Q: The site on leucine-responsive regulatory protein mixes positively charged side chains with small nonpolar ones, on helices and nearby loops. How can an antibody Fv pair with the charges and still fit closely against the rest?

A: We can follow how substitutions fare against the reference, the best design so far. Every structure and every effect on binding here comes from computation, not experiment.

Q: Numbering runs sequentially along each chain. The target is: MIELDRIDRKILAALQQNGRISTLELAEAVGLSPTPCARRIKRLEEAGVIKGYAAKISPAALGFGICVMVSVKLAKQSPDAAEQFMSAIRDQPEITECLLVTGNVDYLLRVWVKDIEALRTFISEALQAIPCVAETSTMVILDTQSSNRLLNVPGTAQGRKAQPARSAREADRA

The starting Fv is: VH: DVQLQESGPSLVKPSQTLSLTCSVTGDSIDSDYWSWIRKFPGNRLEYMGYVSYEGGAYYNPSLKSRISITRDTSKNQYYLDLNSVTTEDTATYYCANDDLDYWGQGTLVTVSA VL: DIVLTQSPATLSVTPGNSVSLSCRASQSILVFLHWYQQKSHESPRLLIKYARQLESGIPSRFSGSGSGTDFTLSINSVETEDFGMYFCQQDVYNDVTFGGGTKLEIK

In silico complex, binder last:
Amino acid sequence: MIELDRIDRKILAALQQNGRISTLELAEAVGLSPTPCARRIKRLEEAGVIKGYAAKISPAALGFGICVMVSVKLAKQSPDAAEQFMSAIRDQPEITECLLVTGNVDYLLRVWVKDIEALRTFISEALQAIPCVAETSTMVILDTQSSNRLLNVPGTAQGRKAQPARSAREADRA
Amino acid sequence: DVQLQESGPSLVKPSQTLSLTCSVTGDSIDSDYWSWIRKFPGNRLEYMGYVSYEGGAYYNPSLKSRISITRDTSKNQYYLDLNSVTTEDTATYYCANDDLDYWGQGTLVTVSA
Amino acid sequence: DIVLTQSPATLSVTPGNSVSLSCRASQSILVFLHWYQQKSHESPRLLIKYARQLESGIPSRFSGSGSGTDFTLSINSVETEDFGMYFCQQDVYNDVTFGGGTKLEIK
Repeated sequence: MIELDRIDRKILAALQQNGRISTLELAEAVGLSPTPCARRIKRLEEAGVIKGYAAKISPAALGFGICVMVSVKLAKQSPDAAEQFMSAIRDQPEITECLLVTGNVDYLLRVWVKDIEALRTFISEALQAIPCVAETSTMVILDTQSSNRLLNVPGTAQGRKAQPARSAREADRA
Repeated sequence: DVQLQESGPSLVKPSQTLSLTCSVTGDSIDSDYWSWIRKFPGNRLEYMGYVSYEGGAYYNPSLKSRISITRDTSKNQYYLDLNSVTTEDTATYYCANDDLDYWGQGTLVTVSA
Repeated sequence: DIVLTQSPATLSVTPGNSVSLSCRASQSILVFLHWYQQKSHESPRLLIKYARQLESGIPSRFSGSGSGTDFTLSINSVETEDFGMYFCQQDVYNDVTFGGGTKLEIK
């Protein structure tokens, strides 16, 4: 994992708020010319610090009227059951998130469908038909009260006791 | 945890040089940037400048001809020198780290004849 | 230079009520706006970084919002310990400036 310097953190704070900011505007705001700024952004992307960019699109505009969380419990706790489950859901476009969780269930899925009939069909035919699935429990999301809370970009003082790689940051400043 | 402490004279005569020291504990000054800020009577704050871990400095343009910020890594201290002071330089002077989340207690410097 | 204009200059409030303090920048500073509290005879204390990030140890009754040119610090249910000066600060580009401050005082 690469170490983030002061300018990297400012870049991340700005991009997290507005991923469409121009490289020119961002470079000026963080005290760089456009070329070194673009190079830093690319390095952050290649290191996996910036995982990507995507538009946030209204599901209703795409015809998706229902969002649900589906908890899934597998019948057997073996590597084969988990692999069989993941293989079965890999190509299901209704599933936008799949989380392996602790507790009484094994997975949480976020699922988008057009209507209640599509939901029923998906639960019975796409999930419950999978042999290793023992139980499903569906919670219809009625409203989203809070979304897209951004993670804090930590300050310089946090974790400063050991800075292992200073030379890469200094090379970027010229 | 990082702690900063200002030291220096509390009274300076006009036309002299104001010299302050910031002592840093809990972190090495050669691993960060270190700032000076002052607060005038009437609660106006002014950022004065910083010194980098490489020894380079940035100075507020309004002070650029009069200000020098330097460091001594062996003592883990950094310094403010402000030349040719006037009564308008009377203020409480603070040292702080780069993110301005650790500040010293501040030292009042009065410039008067 | 980027000018930060804080309003109001003084805000009188009864403890328990909520307040909002405004900071307006003379040009866009993106999200590079930070909020400080300074009580009498104390050093400034960082409350909010990057417009919205609540610093560790700061009570959750404090929050920040805004981007670009218009920023707000909100204090929900003001407590007696909250009275004092509040400053905004920006660090866009190589320019570091502070607002003129808002004094929060008991009504």

What happens with VH D27->N and VH D32->R?

A: Both aspartates form salt bridges with target R160. Computed binding stays about level, so the reference stands. N27 has no stable contact, and R32 lies against target T156, near the like charge of R9. The Fv shifts, losing VH D98's salt bridge to target R6 and VH D99's hydrogen bonds to T156. These losses leave the tie unexplained.

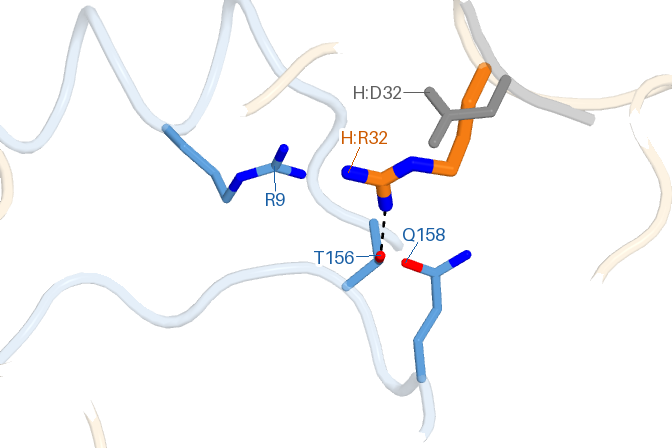
VH D32->R near target R9, T156 and Q158, with the old binder overlaid on the new arrangement, the old side chain gray, the new orange and target residues blue. Throughout, dashed lines are the polar contacts of just the one model drawn; the discussion ignores those that don't recur across predictions.

Q: What about VH Y53->R with VL V31->W?

A: Y53 rests against target R166, and V31 against A13 and Q17. The pair is predicted to impair binding severely and is dropped. No reliable complex emerges. Tryptophan may crowd the helix, or arginine may repel the target's arginines.

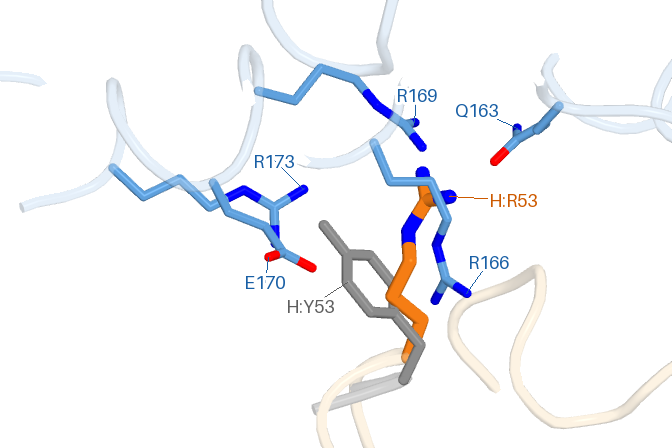
VH Y53->R overlaid on the earlier complex, near target R166, R169 and R173.

Q: And VH S31->R with VL L54->I?

A: The backbone of S31 hydrogen-bonds to target R160, while L54 grazes N152. Computed binding goes up, making this the reference. R31 only brushes target R160, Q163 and P164, but the Fv shifts, and the backbones of I54 and VL Y50 hydrogen-bond to target N152 and Q17, respectively. Better seating of VL may explain the gain, though neither substitution is isolated.

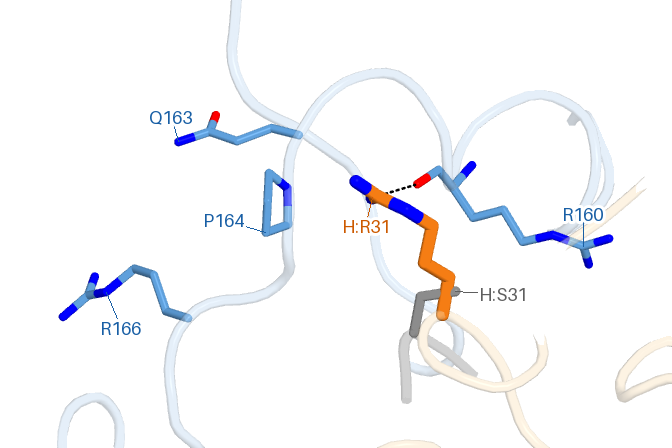
VH S31->R beside target R160, Q163 and P164.

Q: How do VH D99->T and VL Q53->Y fare?

A: D99 lies against target G155 and T156, hydrogen-bonding to the T156 backbone. Q53 lies along target N152 and V153, bonding to the V153 backbone. Computed binding goes down sharply, and the reference stays. The variant has no dependable placement, perhaps because shorter threonine and bulkier tyrosine cannot reproduce those bonds.

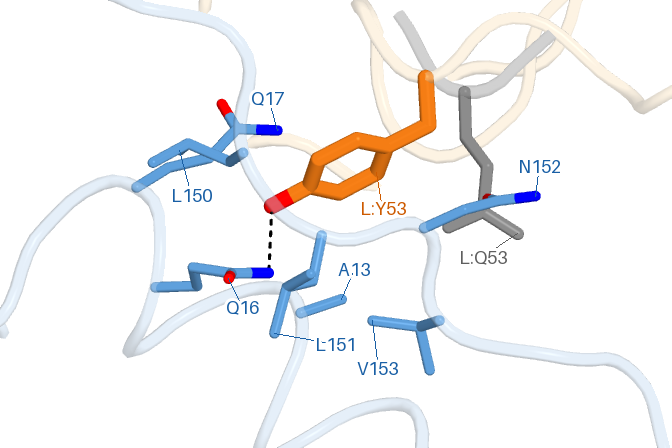
VL Q53->Y near target Q17, N152 and V153.

Q: What do VH Y53->S and VH Y102->W do?

A: Y53 now lacks a lasting contact, and Y102 skims target A157. Computed binding hardly moves, so neither is kept. S53 grazes target Q163 and A165, W102 settles against A157, and VH D27 leans on R160. These contacts are probably peripheral.

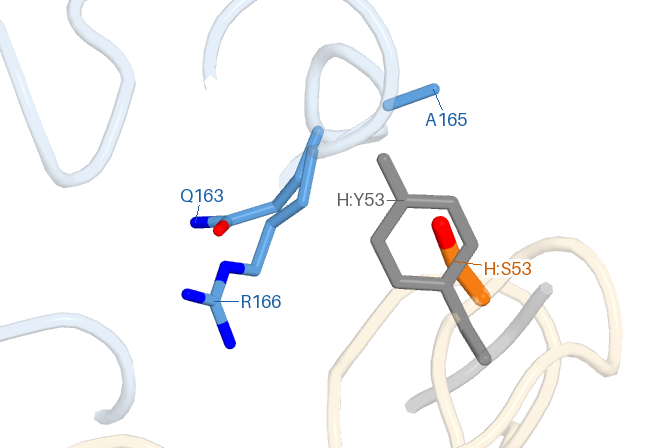
VH Y53->S near target Q163, A165 and R166.

Q: What of VL V31->P with VL V92->A?

A: V31 sits against target A14 and Q17, and V92 against A29. This candidate is predicted to improve binding and becomes the reference. P31 keeps valine's partners, while A92 only brushes A29. The Fv shifts, bringing VL L30 onto target L26 and VL F32 onto A14. Compact side chains may let these neighbors nestle closer.

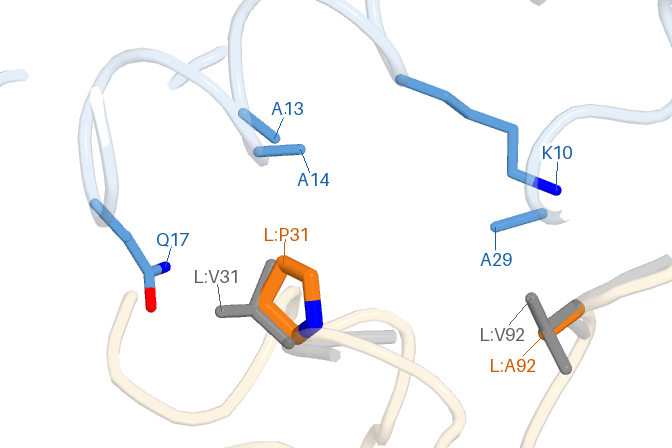
VL V31->P and VL V92->A beside target A14, Q17 and A29.

Q: And VL R52->H with VL A92->L?

A: R52 lies against target Q17, and A92 is just within reach of A29. Computed binding goes down, so both are set aside. H52 scarcely reaches Q17, while L92 presses on A29. The Fv moves: VH D32 gains contacts with target D5, R6 and R9, but VL L30 leaves I21, E25 and L26. That lost packing may outweigh the gains.

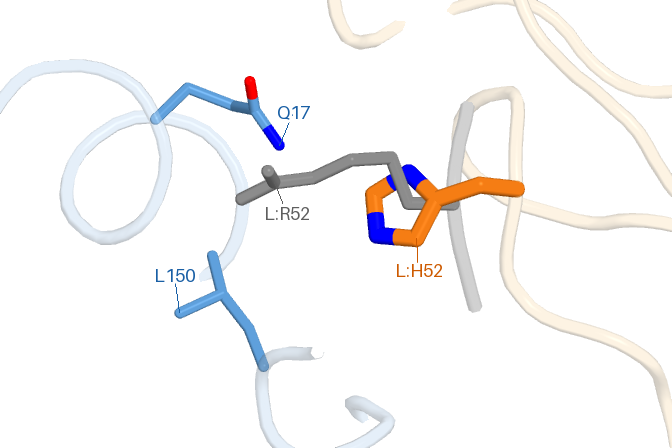
VL R52->H near target Q17 and L150.

Q: What follows from VL Y50->F and VL N94->D?

A: Y50 touches target A13 and V153, its backbone bonding to Q17, while N94 grazes G31. A large loss of binding is predicted, and the reference holds. F50 keeps the backbone bond and touches K10 and A13, and D94 forms salt bridges with target R169 and R173. As the Fv shifts, VH D99 leaves target G155 and VL L30 leaves L26. The new charge pairs apparently cannot repay the disturbed fit.

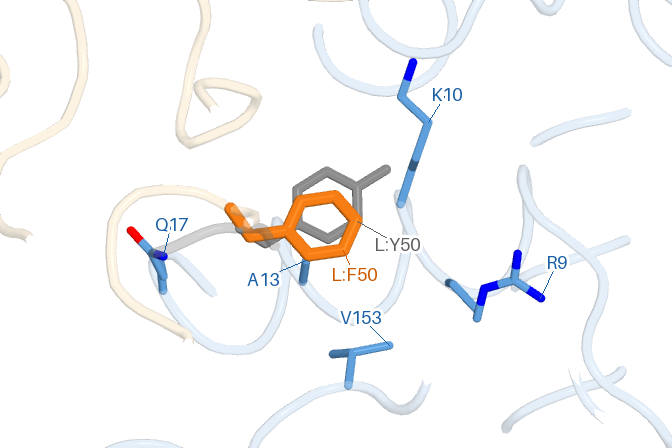
VL Y50->F among target K10, A13, Q17 and V153.

Q: How about VH R31->G with VL F32->S?

A: R31 lightly touches target R160, whereas F32 nests among K10, A14, A29 and V30. Computed binding goes down steeply, and neither is retained. No trustworthy complex is found. Removing the ring from that largely nonpolar patch is the likelier cause, though glycine could also loosen the VH loop.

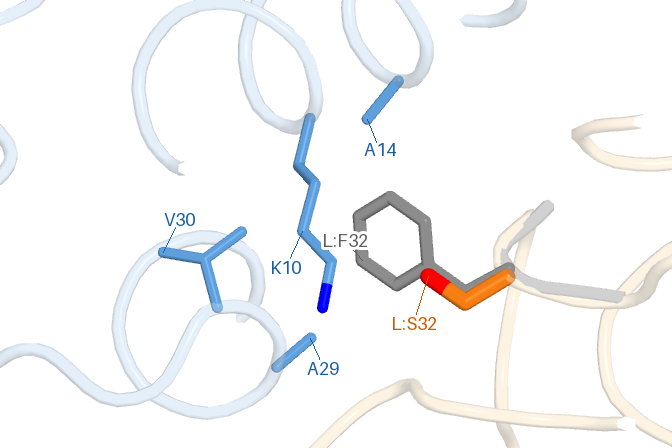
VL F32->S overlaid on the earlier complex, with target K10, A14, A29 and V30.

Q: What happens with VH D32->R and VL P31->V?

A: D32 touches target T156 and pairs with R160, while P31 meets A14 and Q17. Computed binding is essentially unchanged, as is the reference. R32 keeps T156 but nears target R9, and V31 meets A13 and Q17. After a shift, VH D99 pairs with target R9 and VL Y50 touches K10, while VH D98 loses R6 and VL L30 loses E25 and L26. These trades may cancel, and proline appears not to be essential.

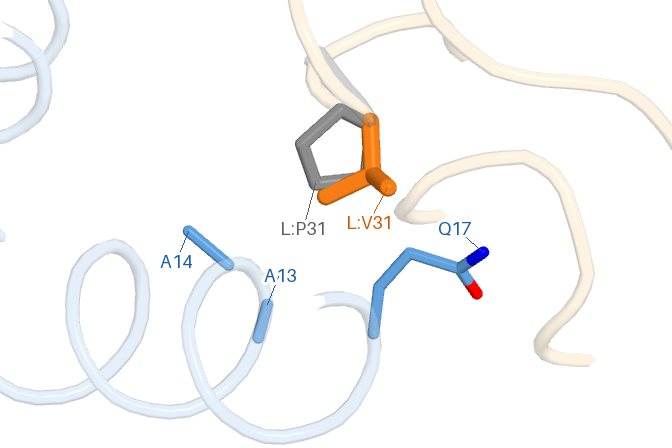
VL P31->V beside target A13, A14 and Q17.

Q: And VH D27->E with VL F32->W?

A: D27 skims target R160, and F32 occupies the patch formed by K10, A14, A29 and V30. The substitutions are predicted to impair binding greatly and are discarded. The complex cannot be placed with confidence. Tryptophan may be too large where serine may be too small, although neither is tested alone.

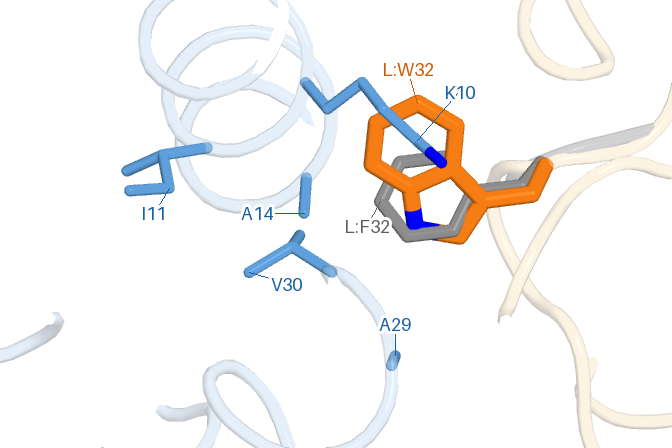
VL F32->W overlaid on the earlier complex, among target K10, A14, A29 and V30.

Q: What about VL S28->Q with VL Y50->F?

A: S28 brushes target E25, and Y50 contacts A13, V153 and, through its backbone, Q17. Computed binding goes down, leaving the reference in place. Q28 finds no stable partner, and F50 touches K10, A13 and V153 without the Q17 bond. The Fv shifts: VH R31 and D32 gain contacts, but VH D98 loses target R6 and VL L30 loses I21 and E25. Both F50 candidates lose ground, hinting that the hydroxyl matters, though no contact shows why.

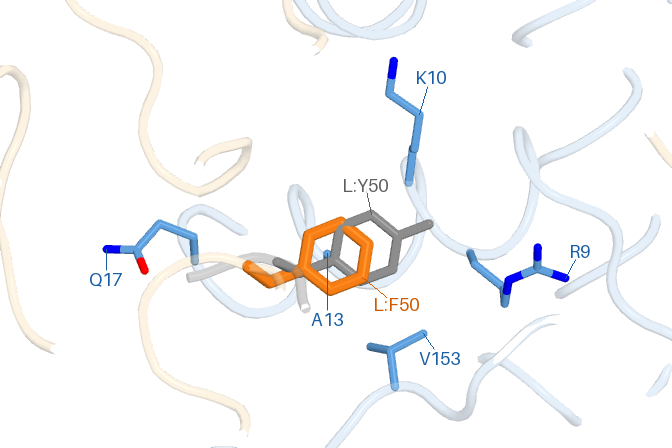
VL Y50->F with target K10, A13, Q17 and V153.

Q: How do VH Y33->N and VL Y93->H fare?

A: Y33 has no persistent target contact. Y93 rests on target E28 and A29, with a backbone-to-backbone hydrogen bond to A29. Computed binding goes up, and both enter the reference. H93 preserves those contacts and adds a hydrogen bond to the E28 backbone, while VH D99 gains a salt bridge to target R6. Histidine's ring nitrogens plausibly suit the exposed backbone at this helix end. N33 has no steady partner but could help indirectly.

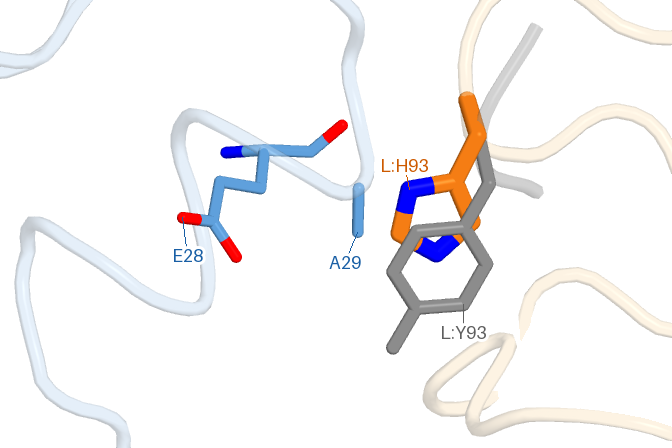
VL Y93->H beside target E28 and A29.

Q: And VH Y53->K with VH Y58->K?

A: Neither tyrosine holds a steady contact. Predicted binding stays much the same, so the reference is retained. The lysines find no lasting partners either, probably because both positions lie outside the interface.

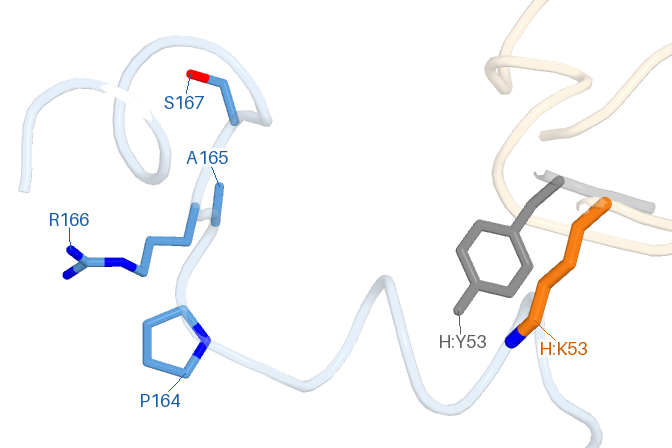
VH Y53->K near target P164, A165, R166 and S167.

Q: Which design comes out best?

A: The one carrying VH S31->R and Y33->N with VL V31->P, L54->I, V92->A and Y93->H. Its computed binding is far above the start's, with moderate confidence in the modelled interface. Its sequence is: VH: DVQLQESGPSLVKPSQTLSLTCSVTGDSIDRDNWSWIRKFPGNRLEYMGYVSYEGGAYYNPSLKSRISITRDTSKNQYYLDLNSVTTEDTATYYCANDDLDYWGQGTLVTVSA VL: DIVLTQSPATLSVTPGNSVSLSCRASQSILPFLHWYQQKSHESPRLLIKYARQIESGIPSRFSGSGSGTDFTLSINSVETEDFGMYFCQQDAHNDVTFGGGTKLEIK

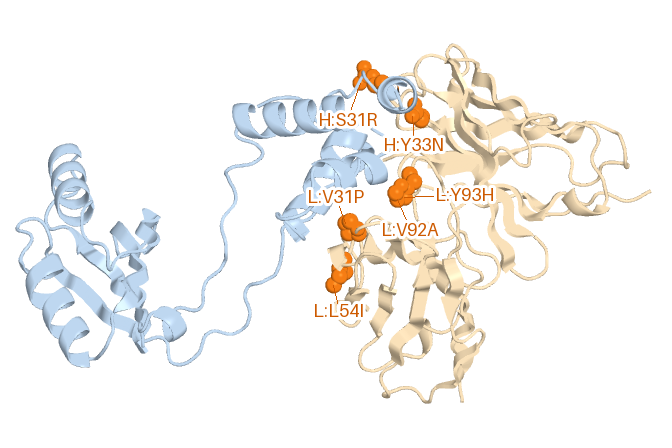
The whole final complex, with the target pale blue, the binder pale orange and side chains that differ from the start as orange spheres.

Q: What does this target want from a binder?

A: The predictions favor close VL packing on the helices: phenylalanine at VL 32 among target K10, A14, A29 and V30, leucine at VL 30 against E25 and L26, and compact residues at VL 31 and 92. Around these, the favored design places VL Y50 and R52 at target Q17, and VL Q53 and H93 at the backbones of V153 and E28. Aspartates at VH 98, VH 99 and VL 91 meet target R6, with VH D99 also bonding to T156. The VH salt bridges to R160 look dispensable.

The predictions disfavor resizing VL F32, adding bulk at VL 31 or 92, removing the VL Y50 hydroxyl, and replacing VH D99 and VL Q53 together. Because the substitutions come in pairs, each single-position preference remains an inference.